The target is a thiol reductase thioredoxin from Gammaproteobacteria.

Target sequence: MTTGYPDFNPDYRDDAPTIVDVEAWAGYAILEFGASWCGHCLSAEPVIKNVLVDHPQLPHIRIADGRGKKLGRLFRVKLWPTLILLKDGQEIMRLVRPTRIAEVSDLLAVI

Starting binder sequence: QEEEEELEENIFLLEQMMDSILFARRFLEILIDSGASAETIAAAIRFVMRMFQEMFEEFQEMMKELEEEAEEEQQ

Modelled complex:
Amino acid sequence: MTTGYPDFNPDYRDDAPTIVDVEAWAGYAILEFGASWCGHCLSAEPVIKNVLVDHPQLPHIRIADGRGKKLGRLFRVKLWPTLILLKDGQEIMRLVRPTRIAEVSDLLAVI
Amino acid sequence: QEEEEELEENIFLLEQMMDSILFARRFLEILIDSGASAETIAAAIRFVMRMFQEMFEEFQEMMKELEEEAEEEQQ
Repeated sequence: MTTGYPDFNPDYRDDAPTIVDVEAWAGYAILEFGASWCGHCLSAEPVIKNVLVDHPQLPHIRIADGRGKKLGRLFRVKLWPTLILLKDGQEIMRLVRPTRIAEVSDLLAVI
Repeated sequence: QEEEEELEENIFLLEQMMDSILFARRFLEILIDSGASAETIAAAIRFVMRMFQEMFEEFQEMMKELEEEAEEEQQ
């Protein structure tokens, strides 16, 4: 039974890309680290979706973080959710625990 | 080094779990204080219980991995 559960994008992926894969990417992308049981992640989902629907060309990868999740450790993620803006495989900016649409819009304004 | 990194990961995960429990408490408190209907509060409780179930599944996986690592070190 799934009553009352938000249905924005149901899954953080357990099959994260490797750091080598990420560093080889071209162009802009957003990594979002978190977990499906994380309260702040659930609260941030509508805020993030509101902005990203206007950027369908921007890859957005939601990555499960936690114990044994190497990519989150390599990016030194300390809080969930954390959004990391990449350019050509390199972090150029990050946003932690967004609560406002403007915060997410500002992250993307540097594109 | 590897042991220190694993400890940091375990502490990080436990901190996120505690933070989610505190989030759920605040969420329910706000609903009760706002005068939400009994039906709304019951639905919120079921939502929180499912969130906790998913969190505890992650905790159980953590414990399984730690037990497997302990067995490997004995070999």

All structures and binding outcomes described here are computational predictions, not laboratory measurements.

Trial 1 makes four substitutions in the starting binder, our initial reference: F to M at position 12, L to N at 13, Q to F at 16 and R to F at 50. In the first helix, F12 rests on target K78 and W80, L13 on target W37, and Q16 on both tryptophans; R50, in the second helix, has no steady partner. Predicted affinity decreases sharply, and the variant is set aside. It cannot be placed reliably on the target. Disturbed packing around the tryptophans is a plausible cause, but no single substitution can be blamed.

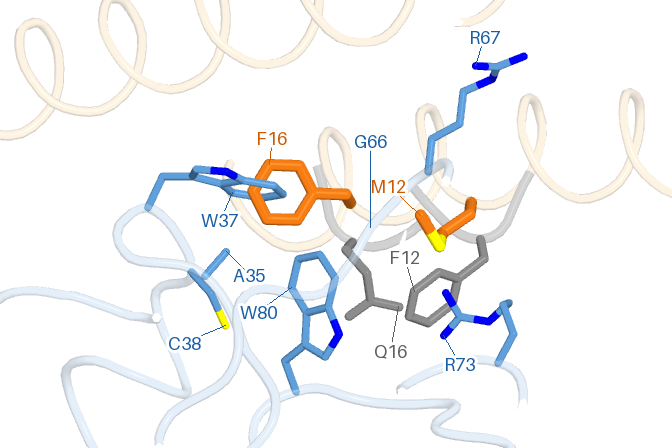
Substitutions at 12 and 16 overlaid on the reference pose near target W37 and W80, with old side chains gray, new ones orange and target residues blue. Here and below, any dashes link polar atoms that lie close in one sampled model; a bond that most other predictions lack is treated as absent in the text.

Trial 2 changes N to D at position 10, where the amide hydrogen-bonds to target R67. Predicted affinity is essentially unchanged, so N10 stays. The aspartate lies against R67 and forms a salt bridge, apparently an even exchange for the hydrogen bond.

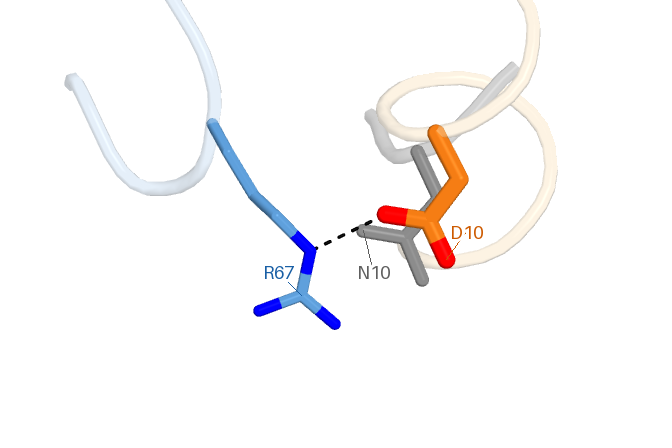
N to D at position 10, beside target R67.

Trial 3 changes S to D at position 20. The serine sits against target W37 and hydrogen-bonds to the backbone of target G39. The substitution is computed to be unfavorable and is dropped. No reliable binding mode emerges, perhaps because a larger, charged group is hard to accommodate so near the target backbone.

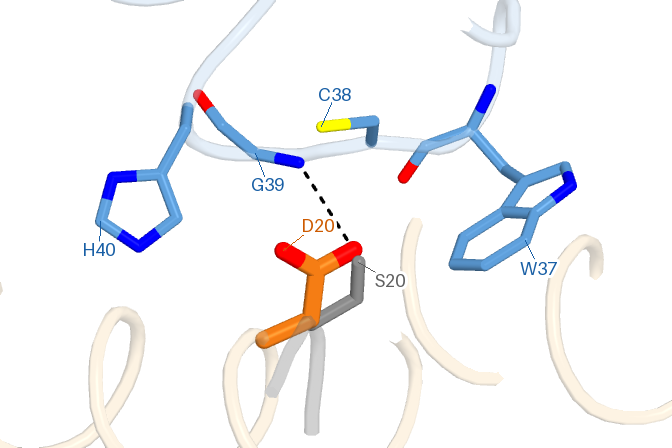
S to D at position 20, with target W37, C38, G39 and H40.

Trial 4 combines E to L at position 58 with E to R at 65, both in the second helix. E58 grazes target W37, and E65 forms a salt bridge with target R67. The variant is expected to be a weaker binder and is discarded. Its placement is uncertain. Facing R67 with another arginine could cause repulsion, although the leucine may also contribute.

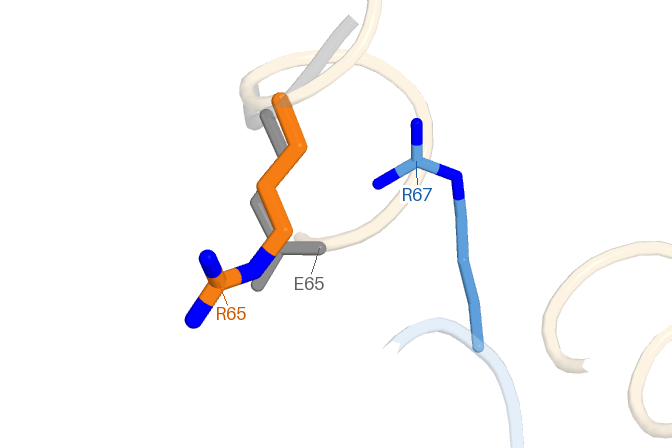
E to R at position 65, overlaid on the reference pose beside target R67.

Trial 5 changes E to D at position 9 and F to M at 12. E9 hydrogen-bonds to the backbone of target G68 and leans on target R73, while F12 lies against target K78 and W80. The modelled interface improves greatly, and this variant becomes the reference. D9 forms a salt bridge with target K78, and M12 contacts target K78 and L79. Binder E5 also pairs with K78, L13 reaches target W80 and Q16 reaches L79, though binder D19 loses its salt bridge to target R97. A shorter acid and a flexible hydrophobic side chain may let the helix settle better, but their contributions cannot be separated.

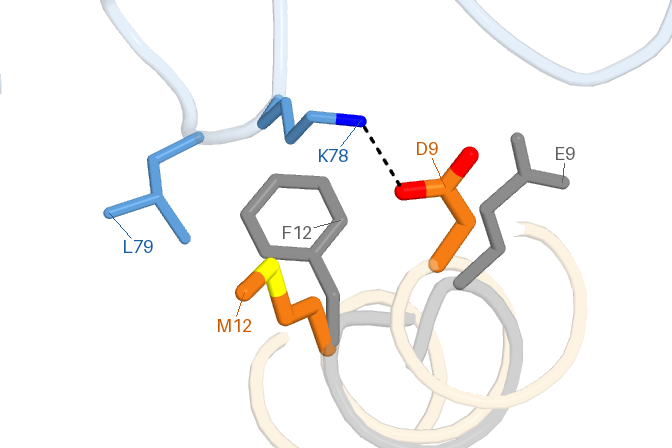
Substitutions at 9 and 12 near target K78 and L79, with the earlier binder overlaid on the new pose.

Trial 6 changes F to W at position 23, where the ring rests on target G39, L42 and S43. Predicted affinity increases, and W23 joins the reference. The tryptophan still covers G39 and L42 and adds hydrogen bonds to S43 and the G39 backbone. Indole offers both a broad face and an NH donor, which probably suits this partly polar patch. Meanwhile, binder D9 shifts from target K78 to R67, G68 and R73, and the E5 salt bridge and the M12 contact with target L79 disappear.

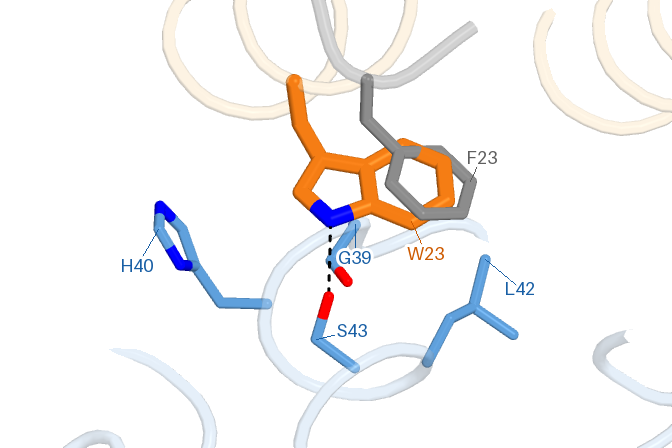
F to W at position 23, among target G39, H40, L42 and S43.

Trial 7 pairs E to D at position 5 with R to E at 50. E5 now has no steady partner, and R50 lies against target F8. The modelled interface is about as good as before, and the reference stands. D5 only brushes target R73 and E50 makes no lasting contact, suggesting that the contact with F8 is dispensable.

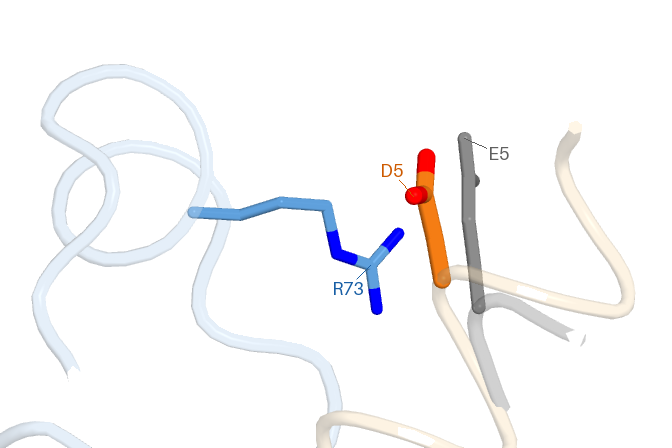
E to D at position 5, near target R73.

Trial 8 changes E to Q at position 15, Q to N at 16, F to M at 47 and E to K at 71. Q16 touches target W37, L79 and W80 and hydrogen-bonds to target R97 and the backbone of K78 and W80. F47 contacts target F8 and L42; E15 and E71 have no steady partners. The variant is expected to be a stronger binder, and all four substitutions are carried forward.

N16 preserves the hydrogen bonds and the W80 contact, Q15 grazes L79, and neither M47 nor K71 engages the target steadily. Binder L13, D19 and W23 gain packing against target W80, R97 and H40, respectively. The shorter amide may draw the helix closer, though the gain belongs to the group as a whole.

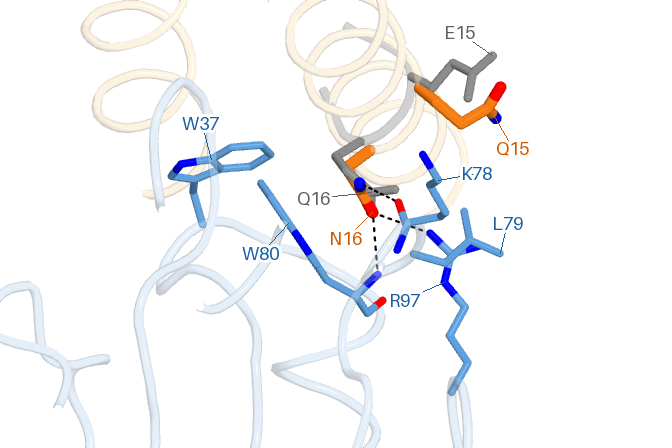
Substitutions at 15 and 16, with target W37, K78, L79, W80 and R97.

Trial 9 changes Q to R at position 53 and E to L at 54. Q53 makes no steady contact, whereas E54 hydrogen-bonds to target S36 and lies against target W37. The pair is computed to be neutral and is not kept. R53 finds no partner, and L54 contacts target F8 and W37, so nonpolar packing may offset the lost hydrogen bond.

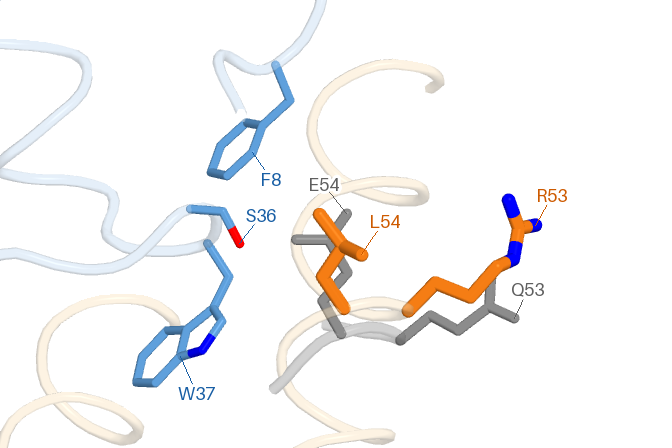
Substitutions at 53 and 54, near target F8, S36 and W37.

Trial 10 again changes E to L at position 54, beside target S36 and W37, now with E to Q at 69, which currently has no stable contact. Predicted affinity holds level, leaving the reference in place. L54 touches only W37 and Q69 remains unengaged, so the bond to S36 seems nonessential.

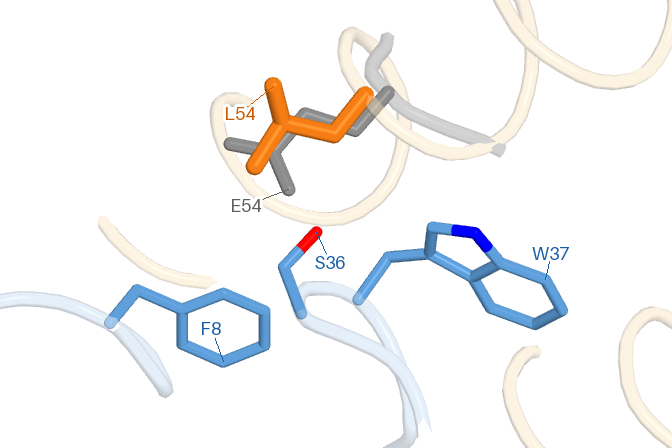
E to L at position 54, with target F8, S36 and W37.

Trial 11 changes N to D at position 16 and E to V at 58. N16 hydrogen-bonds to target R97 and the backbone of K78 and W80, and E58 now hydrogen-bonds to target W37. The modelled interface deteriorates severely, and both substitutions are rejected. D16 touches W37 and W80 but loses the hydrogen bonds, while V58 scarcely reaches W37. Binder M12, L13 and D19 also lose packing, although E65 gains some against target R67. Unlike an amide, a carboxylate cannot donate to backbone carbonyls, which may explain the damage along with the lost bond at 58.

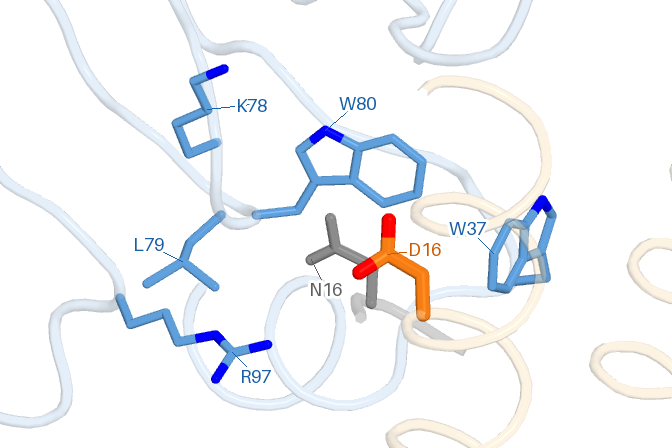
N to D at position 16, with target W37, K78, L79, W80 and R97.

Trial 12 changes M to I at position 12, F to L at 27, E to G at 65 and E to R at 72. M12 contacts target G66, K78 and W80, E65 pairs with target R67, and the other two lack steady partners. Predicted affinity hardly moves, and none is adopted. I12 keeps only K78, G65 just brushes R67, and L27 and R72 stay unengaged. The contacts do not explain why these losses cost so little.

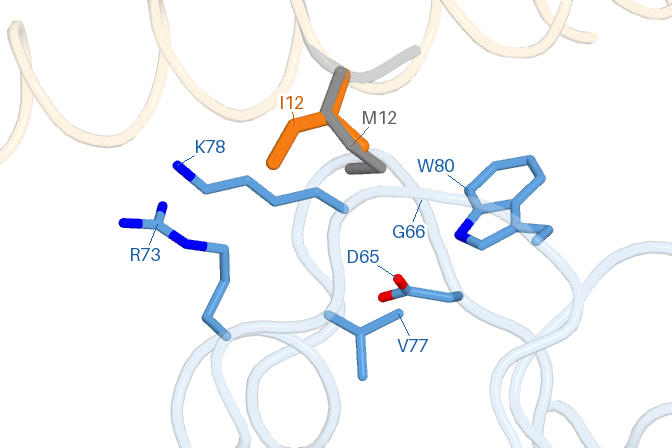
M to I at position 12, near target G66, K78 and W80.

Trial 13 changes R to E at position 50 alone, a residue without a steady partner in this reference. The charge reversal is computed to be neutral, and R50 remains. The glutamate likewise makes no lasting contact, consistent with a peripheral site.

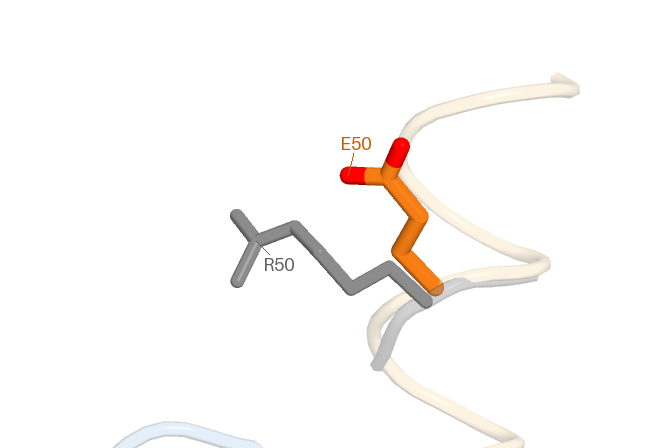
R to E at position 50, with no target residue close enough to show.

Trial 14 isolates E to D at position 5, which also lacks a stable contact. The variant is expected to bind about as well as the reference, which is retained. D5 finds no partner, and binder L13 loses contact with target W80 at no evident cost.

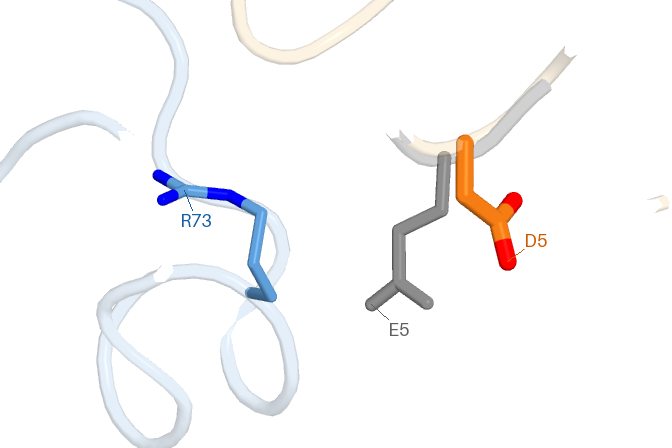
E to D at position 5, shown with target R73.

Trial 15 changes E to D at position 5, M to G at 51, M to Q at 55 and E to Y at 58. E5 is unengaged, and M51 lightly touches target W37, G39 and L42. M55 rests on W37, and E58 hydrogen-bonds to it. The set is computed to be highly unfavorable and is abandoned. D5 remains free, G51 grazes W37, Q55 still touches it, and Y58 bonds instead to the backbone of target R67. Since D5 was harmless alone, the likely causes are poorer enclosure of W37 and a glycine that destabilizes the helix.

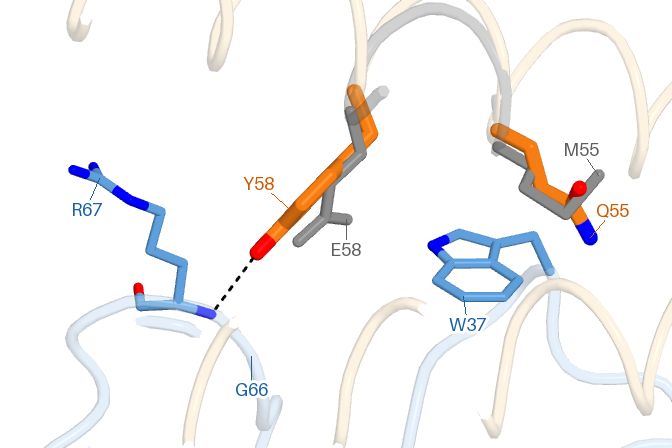
Substitutions at 55 and 58, near target W37, G66 and R67.

Trial 16 changes E to D at position 8, D to E at 9, N to W at 10 and D to W at 19. Binder E8 brushes target K78, and D9 engages target R67, G68 and R73. N10 hydrogen-bonds to R67, and D19 forms a salt bridge with target R97. Predicted affinity decreases, so the reference is unchanged. D8 has no steady contact, E9 keeps G68 and R73 but not the salt bridge to R73, W10 grazes R67, and W19 lies against target H40. Binder N16 also loses its bond to R97. Together, the substitutions probably give up too much polar pairing with the target's arginines.

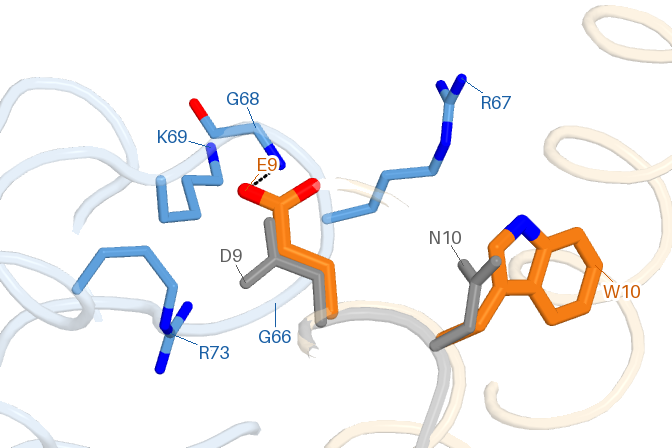
Substitutions at 9 and 10, near target R67, G68 and R73.

Trial 17 combines M to K at position 18, which has no steady partner, with E to L at 54, next to target S36 and W37. The modelled interface neither improves nor deteriorates appreciably, and the pair is left out. K18 is unengaged and L54 keeps the W37 contact, again suggesting that packing suffices at 54.

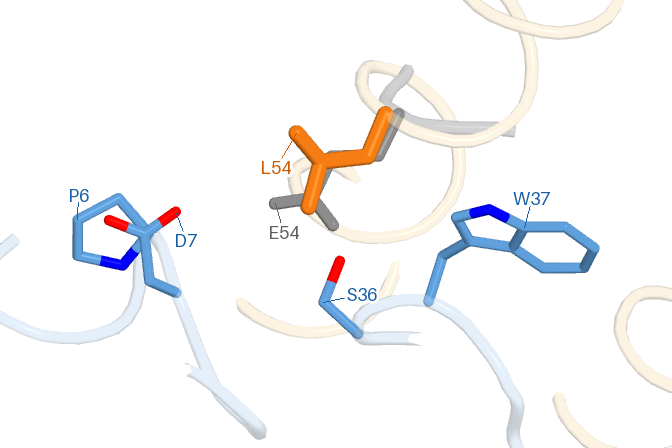
E to L at position 54, with target P6, D7, S36 and W37.

Trial 18 changes M to T at position 55, where the methionine lies against target W37. A weaker binder is expected, and M55 is retained. Threonine still touches W37, so the loss is not simply a missing contact. Its short, polar, β-branched side chain probably covers the ring less well and is less suited to a helix.

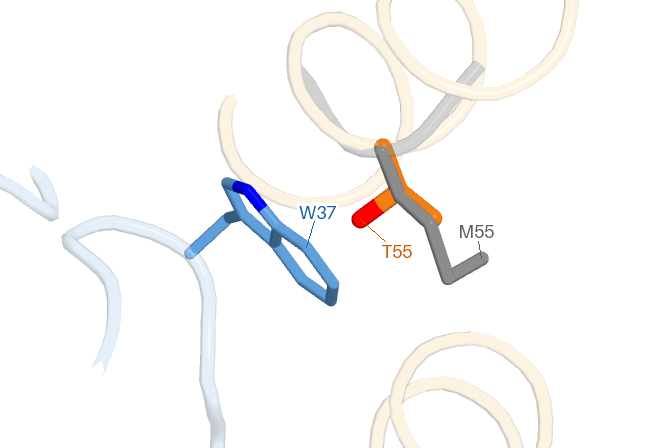
M to T at position 55, beside target W37.

Trial 19 returns to N to D at position 10, whose amide still hydrogen-bonds to target R67. Predicted affinity stays about the same, and N10 is kept. D10 forms a salt bridge with R67, and binder L66 also comes against that arginine. As in trial 2, either polar partner seems adequate.

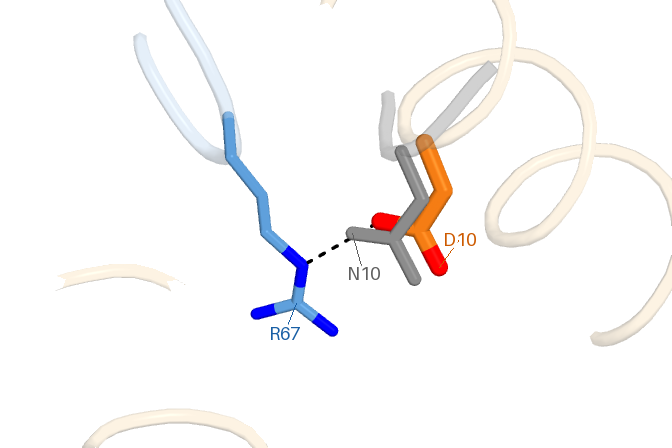
N to D at position 10, next to target R67.

The best design is the reference established in trial 8, carrying D9, M12, Q15, N16, W23, M47 and K71. It has a confidently modelled interface and is predicted to bind far better than the starting design.

Final binder sequence: QEEEEELEDNIMLLQNMMDSILWARRFLEILIDSGASAETIAAAIRMVMRMFQEMFEEFQEMMKELEEEAKEEQQ

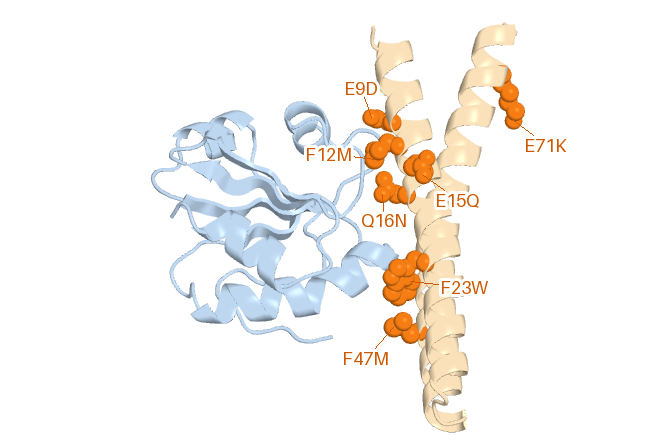
The final complex, with the target pale blue, the binder pale orange and side chains that differ from the start as orange spheres.

Against this target, the predictions favor enclosing target W37 between both helices, using hydrophobic side chains at binder positions 13, 17 and 55, a small serine at 20 and a hydrogen-bonding glutamate at 58. Position 54 tolerates glutamate or leucine. Tryptophan at 23, which combines packing with hydrogen bonding around target G39 and S43, is the one substitution shown to help on its own.

Near target K78 and W80, the favored designs have methionine at 12 and a neutral amide at 16 that bonds to the target backbone. Target R67, R73 and R97 are best met by acidic or polar residues: aspartate at 9 and 19, and asparagine or aspartate at 10. Binder M62 and E65 also meet R67, though the salt bridge from 65 appears dispensable. Positions 5 and 50 are indifferent to the single substitutions tried.

The predictions argue against aspartate at 20 and threonine at 55. Less certainly, because these changes came in groups, they disfavor an acid or aromatic ring at 16, asparagine at 13, tryptophan at 10 or 19, glycine at 51, loss of the glutamate at 58, and a positive charge at 65 facing target R67.